# Editing a nanobody against Abl interactor 1

Abl interactor 1 is an adaptor protein involved in regulating the actin cytoskeleton. The site studied here lay along its helices and offered a mix of aromatic, small aliphatic and polar side chains.

Target sequence: MAELQMLLDEEIPAGKRALVESYQNLTRVADYCENNYVQAEDKRKALEETKAYTTQSLASVAYQINALANNVLQLLDIQASIYFSTQTSSQ

Starting nanobody: QVQLVESGGGLVQAGGSLRLACIASGRDGSIDVNAWFRQAPGKEREFVAAIIWKFGLPYYGESVKGRFTISRDNAKNTVYLQMNRLKPEDTAVYFCAAGPEVSEDLTKAGDYEFWGQGTQVTVSS

A model of the two together, with the target as the first chain:
Amino acid sequence: MAELQMLLDEEIPAGKRALVESYQNLTRVADYCENNYVQAEDKRKALEETKAYTTQSLASVAYQINALANNVLQLLDIQASIYFSTQTSSQ
Amino acid sequence: QVQLVESGGGLVQAGGSLRLACIASGRDGSIDVNAWFRQAPGKEREFVAAIIWKFGLPYYGESVKGRFTISRDNAKNTVYLQMNRLKPEDTAVYFCAAGPEVSEDLTKAGDYEFWGQGTQVTVSS
């Protein structure tokens, strides 16, 4: 019961907000990398920076999707347990 | 020239929360990544979380997955670590770190040039 309430009221909403913020930041990274490349004196160095930022940005989003999915799976497990308990008690 | 000062550590019971802060001074735009590491007695320093300063993009260690949140406040030159659902195994000295470049592996302590003195976090069972 307390665990379910924490998931519904706090953890899943927080994970969703974090994912939305990270998604919005991907577009800012893309804009930065494009502009940085166009204006760079050393195009190869700018490309290396782009690779690092792109790699770490995508890894961050992938991690957050995974964390949110795990919280949703935990929610579903709790709901299943409540359903089975309710079915048992109704006898 | 860059100095990092941690705060917010303390004693908390299992299941509780703490928020650590790391205030940077002497910052002149040379810092691209901030991170938190921790070290328990008798263990090696372990990566906790990092944030790409320019975009606020977080990255986390596996042991804190889904429980800790790193964030930053540009106006205050401050990085935060929100620690939720704390466990006794989270007991450690927590260090703030900063580095000049985003790299292929944010988890390597050797890539971070600046370090704070650390703040103790103790989680009682």

All structures and binding outcomes here were computed predictions, not measurements. Residues are numbered sequentially along each chain, not by an antibody scheme.

At the start, the binder's CDR2 loop lay against target residues including N25, Y32, Y53 and S60, while CDR3 met target A52, Y53 and Q56. Each variant was made from the best design so far, called the template, and compared with it.

1. The L57F/Y59N variant was predicted to bind more strongly than the starting design. Binder L57 had touched only target N25 and S57, whereas phenylalanine also reached S22, L26, V29 and S60, plausibly filling the space between helices. Binder N59 traded tyrosine's packing against target A59 for a hydrogen bond to Q56. Either edit could have helped, and both entered the template.

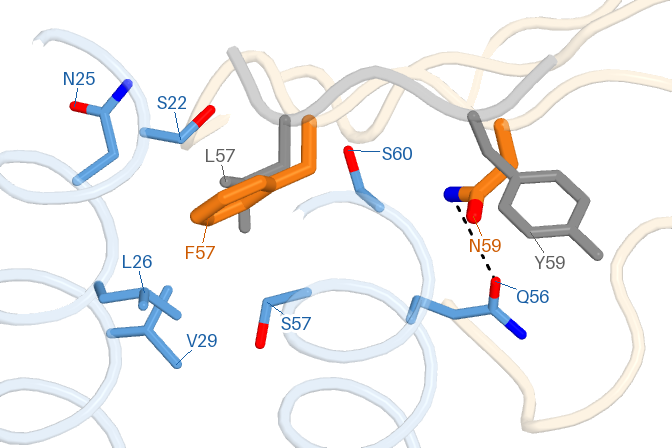
L57F/Y59N near target N25, L26, V29, Q56 and S60, with old side chains gray, new ones orange and target residues blue. These views use one predicted model apiece and draw its polar contacts as dashes; a bond that most other predictions lack is treated as absent in the text.

2. Modelled binding after N59Y/E104L was worse than the template's. The restored tyrosine only grazed target Q56 and S60, giving up asparagine's hydrogen bond. Binder L104 kept its backbone bond to target Q56 but lost the packing against K51 and A52. New contacts elsewhere, including a salt bridge from binder R85 to target E11, apparently did not compensate.

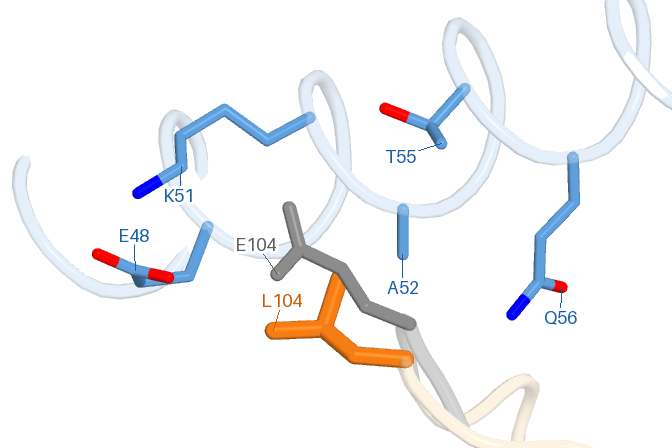
E104L beside target K51, A52, T55 and Q56.

3. The model estimated that F55Q/V102E greatly diminished binding. Binder F55 had rested against target R28, V29, Y32 and Y53, and binder V102 against target A52, Y53 and Q56. The variant could not be placed reliably, so its contacts were unknown, but polar replacements may have suited these largely hydrophobic patches poorly.

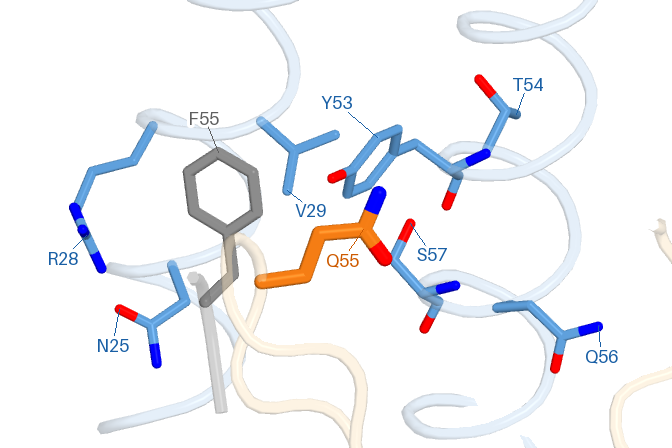
F55Q laid onto the template's pose, near target N25, R28, V29 and Y53.

4. Against the template, F55V/L106E was predicted to make a much poorer binder. No dependable complex emerged. Valine was probably too short to cover the surface under binder F55, while glutamate put a charge where binder L106 had touched target Q56.

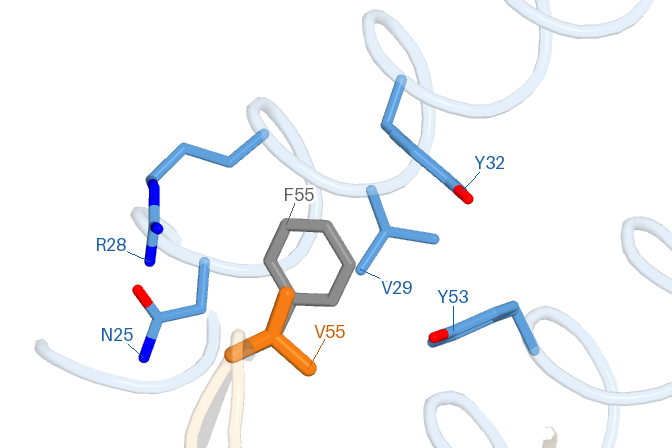
F55V overlaid on the template's pose, with target R28, V29, Y32 and Y53.

5. For I52T/E104L, computed binding was weaker than the template's. Binder I52 had leaned on target Y53 and Q56, but the smaller threonine found no stable contact. Binder L104 touched only target A52, without the backbone bond to Q56. Binder N59 and V102 also let go of target Q56, suggesting a general loosening around that glutamine.

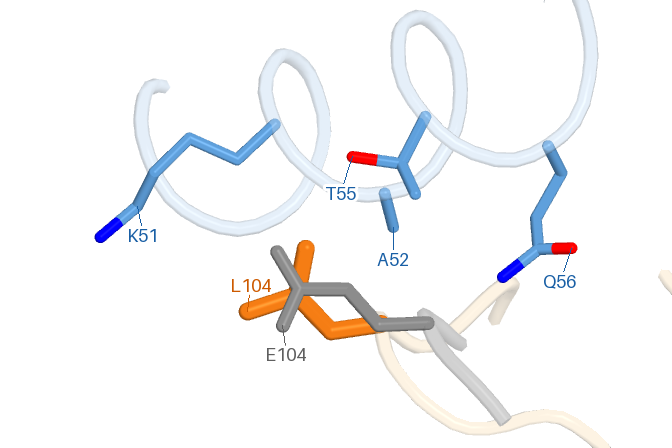
E104L with target K51, A52, T55 and Q56.

6. Predicted binding after F55E/S103Q was far worse than the template's. The variant's position on the target was uncertain. A carboxylate was likely a poor substitute for the ring facing target V29, Y32 and Y53, though changing binder S103, whose backbone had bonded to target Q56, may also have mattered.

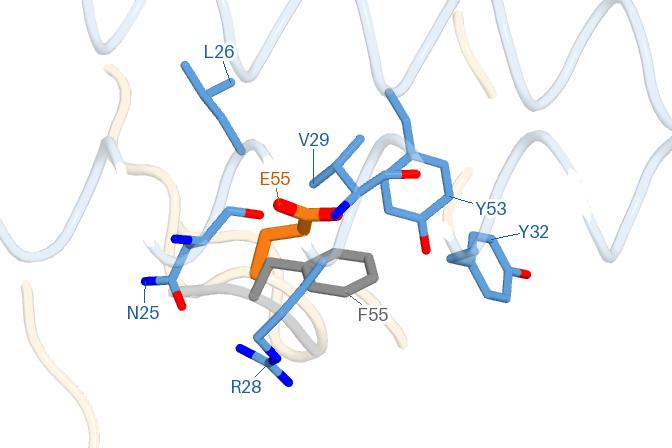
F55E placed on the template's pose, among target N25, V29, Y32 and Y53.

7. By the model's estimate, F57L/V102P reduced binding. Leucine shrank the broad footprint of binder F57 back to target N25 and S57. Binder P102 still met target A52 and Y53 but no longer Q56. Binder D32 gained a hydrogen bond to target Y53, while binder P58 lost its bond to target S60. Reduced packing was a plausible cause.

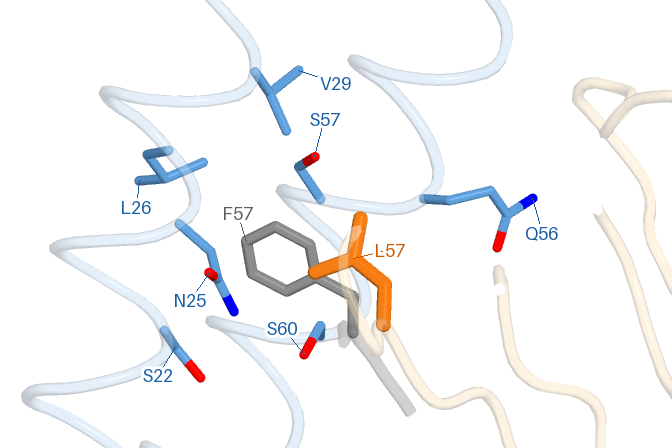
F57L amid target S22, N25, L26, V29 and S57.

8. Relative to the template, P58A/S103T was predicted to give a far better binder. Both positions kept their backbone hydrogen bonds, to target S60 and Q56 respectively. Binder N59 added a bond to the backbone of target Q56, and binder K54 left target Y32. These modest changes did not explain so large a gain, although removing proline may have let CDR2 relax. Both edits were carried forward.

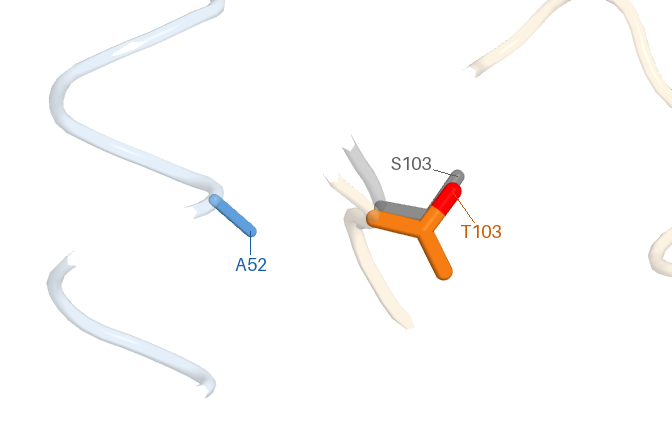
S103T next to target A52.

9. The D32K/N59Y variant had weaker predicted binding than the new template. Binder K32 replaced a like-charge pairing with a salt bridge to target E49, normally a favorable exchange. However, binder Y59 merely rested on target A59, forfeiting asparagine's hydrogen bonds to Q56. That loss may have outweighed the salt bridge.

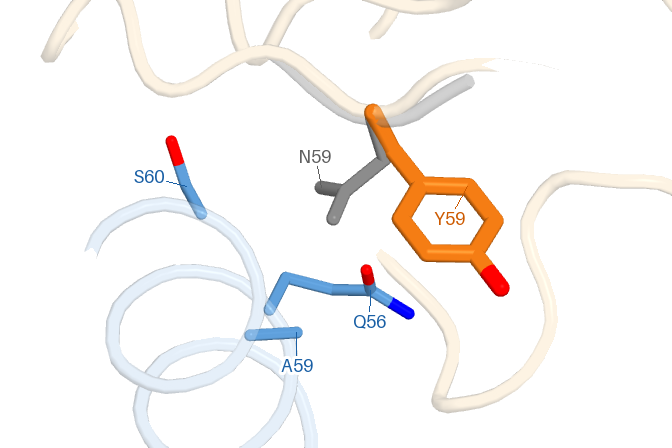
N59Y beside target Q56, A59 and S60.

10. After F55L/V102Q, modelled binding was much worse than the template's. No trustworthy arrangement was found. Leucine kept binder position 55 hydrophobic but lacked the flat ring that had met target Y32 and Y53. Polar glutamine at binder position 102 could equally have contributed.

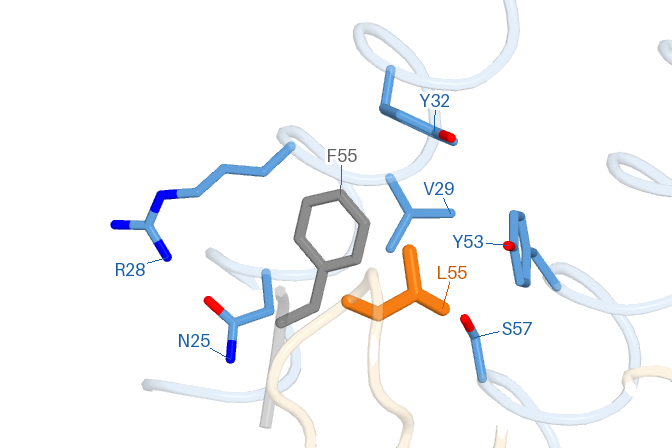
F55L among target R28, V29, Y32 and Y53.

11. The model indicated that F57L/A58L sharply diminished binding. Binder L57 touched target Q56, S57 and S60 but abandoned S22, N25, L26, V29 and V61. Binder L58 only brushed target S60 and Q64, without alanine's backbone bond to S60. The loop seemed to have lost both packing and a polar anchor.

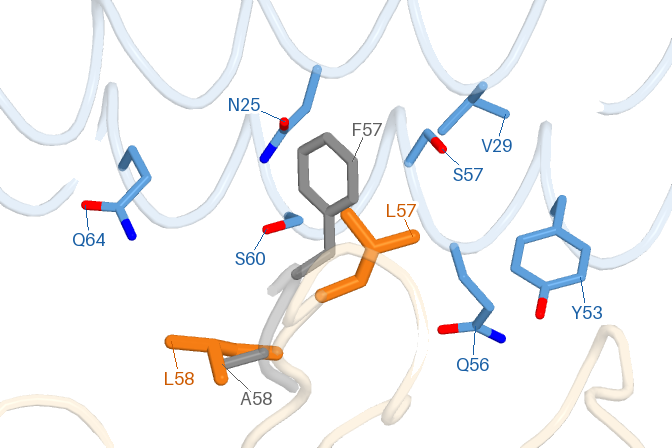
F57L/A58L near target N25, V29, S57, S60 and Q64.

12. Compared with the template, F57L/T103D was expected to leave a far poorer binder. Leucine retained only its contact with target S57. Binder D103 preserved the backbone bond to target Q56, but binder A58 lost its bond to target S60. The repeated losses with F57L pointed to the missing ring, though that edit was never tried alone.

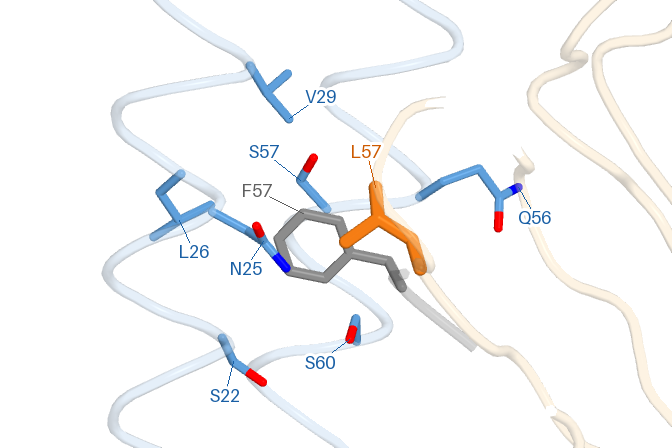
F57L facing target S22, N25, V29, S57 and S60.

13. For F55W/V102Y, predicted binding was stronger than the template's. Tryptophan kept phenylalanine's packing partners and its backbone bond to target N25, and added one to R28. Binder Y102 lay against target E49, A52 and Y53 and hydrogen-bonded to E49, which valine's side chain could not do. The binder also shifted, so that its A58 bonded to target Q64 and its N59 to target S60. The larger aromatics may have fitted the surface more fully, and both joined the template.

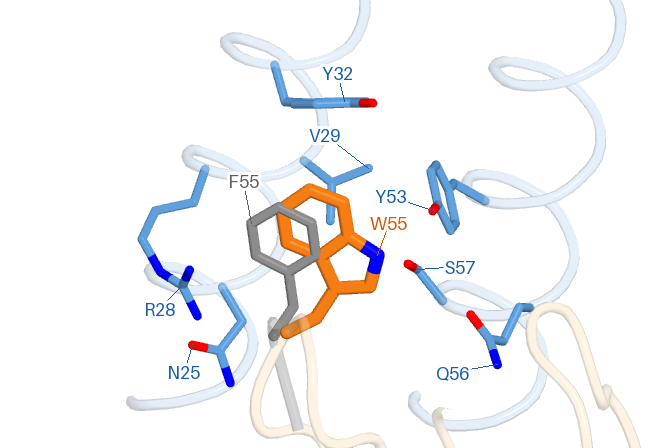
F55W with target N25, R28, V29, Y32 and Y53.

14. Computed binding after W55Q/E104T fell far below that of the updated template. The model could not settle on a complex. Glutamine removed the indole that had covered target R28, V29, Y32 and Y53, probably a greater cost than altering binder E104, which had touched only target T55.

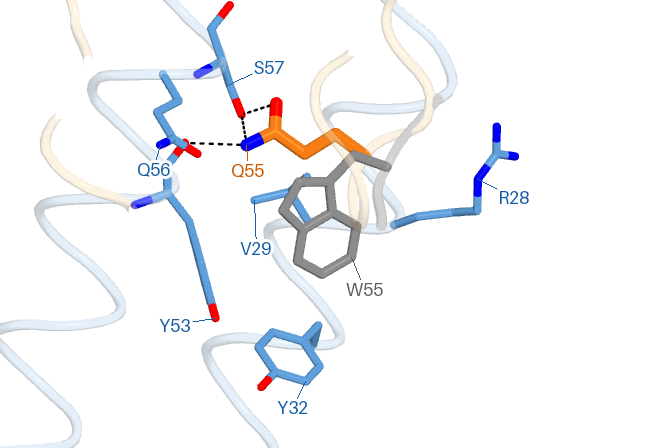
W55Q near target R28, V29, Y32 and Y53.

15. The model estimated that K54Y/Y102L weakened binding greatly. Without a reliable placement, the reasons remained tentative. Leucine could not reproduce the hydrogen bond from binder Y102 to target E49, and a rigid ring may have fitted badly where flexible binder K54 had lain against target Y32 and Y53.

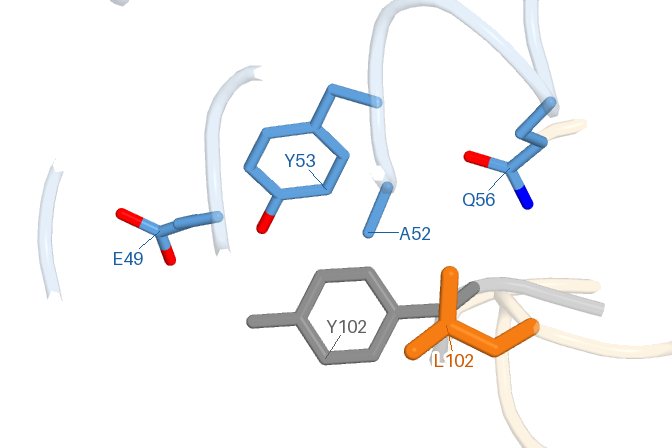
Y102L laid onto the template's pose, beside target E49, A52 and Y53.

16. Against the template, I52W/Y102F was predicted to yield a much poorer binder. Its contacts could not be read with confidence. Phenylalanine lacked the hydroxyl for bonding to target E49, while tryptophan may have overcrowded the spot where binder I52 had met target Q56.

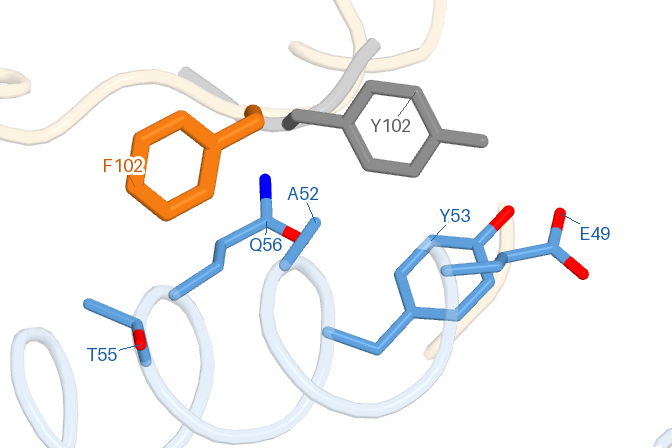
Y102F overlaid on the template's pose, near target E49, A52 and Y53.

17. The I52L/N59T variant showed far weaker modelled binding than the template. Although both edits were chemically conservative, no convincing complex formed. Threonine may have lacked the reach for asparagine's hydrogen bonds to target S60, and leucine's different branching may have disturbed packing against target Q56.

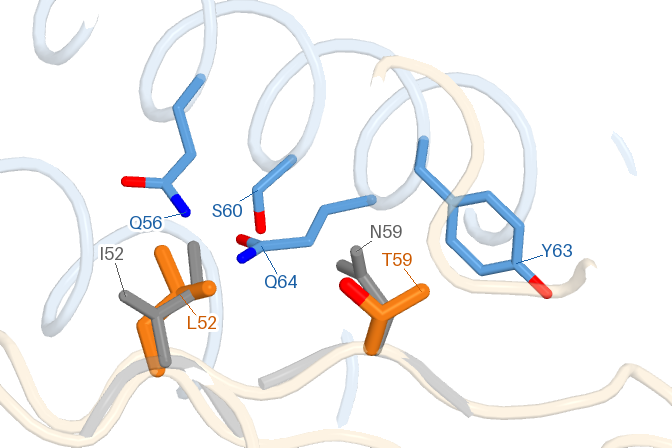
I52L/N59T placed on the template's pose, with target Q56, S60, Y63 and Q64.

18. Predicted binding after G56N/N59L was far worse than the template's. The binding geometry was unresolved. Leucine's side chain could not replace asparagine's hydrogen bonds to target S60. Binder G56 had scarcely met target N25, but glycine may have allowed a loop shape that asparagine disfavored.

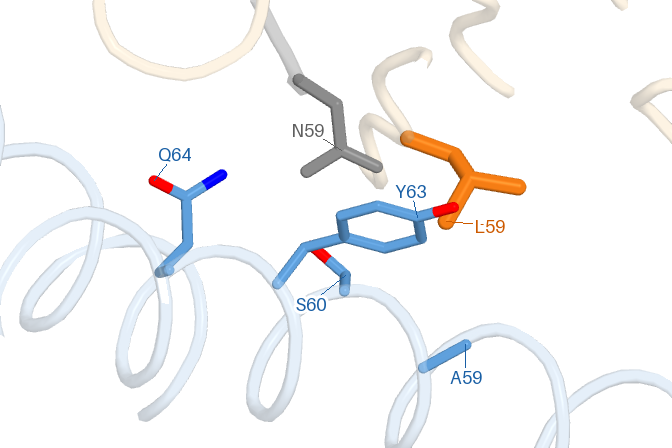
N59L beside target A59, S60, Y63 and Q64.

The best design overall was variant 13, carrying F55W/L57F/P58A/Y59N/V102Y/S103T. It was predicted to bind far better than the starting nanobody, and its interface was modelled with confidence.

Final sequence: QVQLVESGGGLVQAGGSLRLACIASGRDGSIDVNAWFRQAPGKEREFVAAIIWKWGFANYGESVKGRFTISRDNAKNTVYLQMNRLKPEDTAVYFCAAGPEYTEDLTKAGDYEFWGQGTQVTVSS

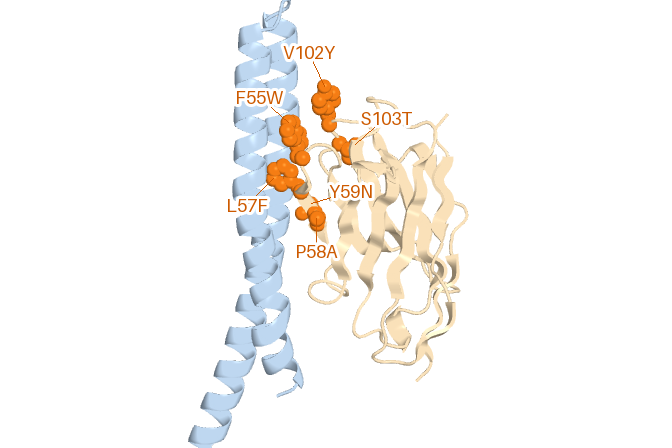
The whole final complex, with the target pale blue, the binder pale orange and side chains that differ from the start as orange spheres.

Against this target, the predictions favored aromatic packing flanked by hydrogen bonds, although paired edits left each position's share uncertain. In the binder's CDR2, they favored tryptophan or phenylalanine at 55 over target V29, Y32 and Y53, and phenylalanine at 57 between the helices. Beside these, binder position 58 did best with a small alanine, 59 with a hydrogen-bonding asparagine, and 52 with isoleucine against target Q56. In CDR3, they favored tyrosine at 102, reaching target E49, and threonine at 103, its backbone bonded to target Q56. Framework contacts extended the interface, including a salt bridge from binder R85 to target E10.

The predictions disfavored every variant that removed the ring from binder position 55 or 57, replaced binder I52, N59 or E104, or gave up binder Y102. Even a new salt bridge did not rescue variants that sacrificed the hydrogen bonding at binder position 59.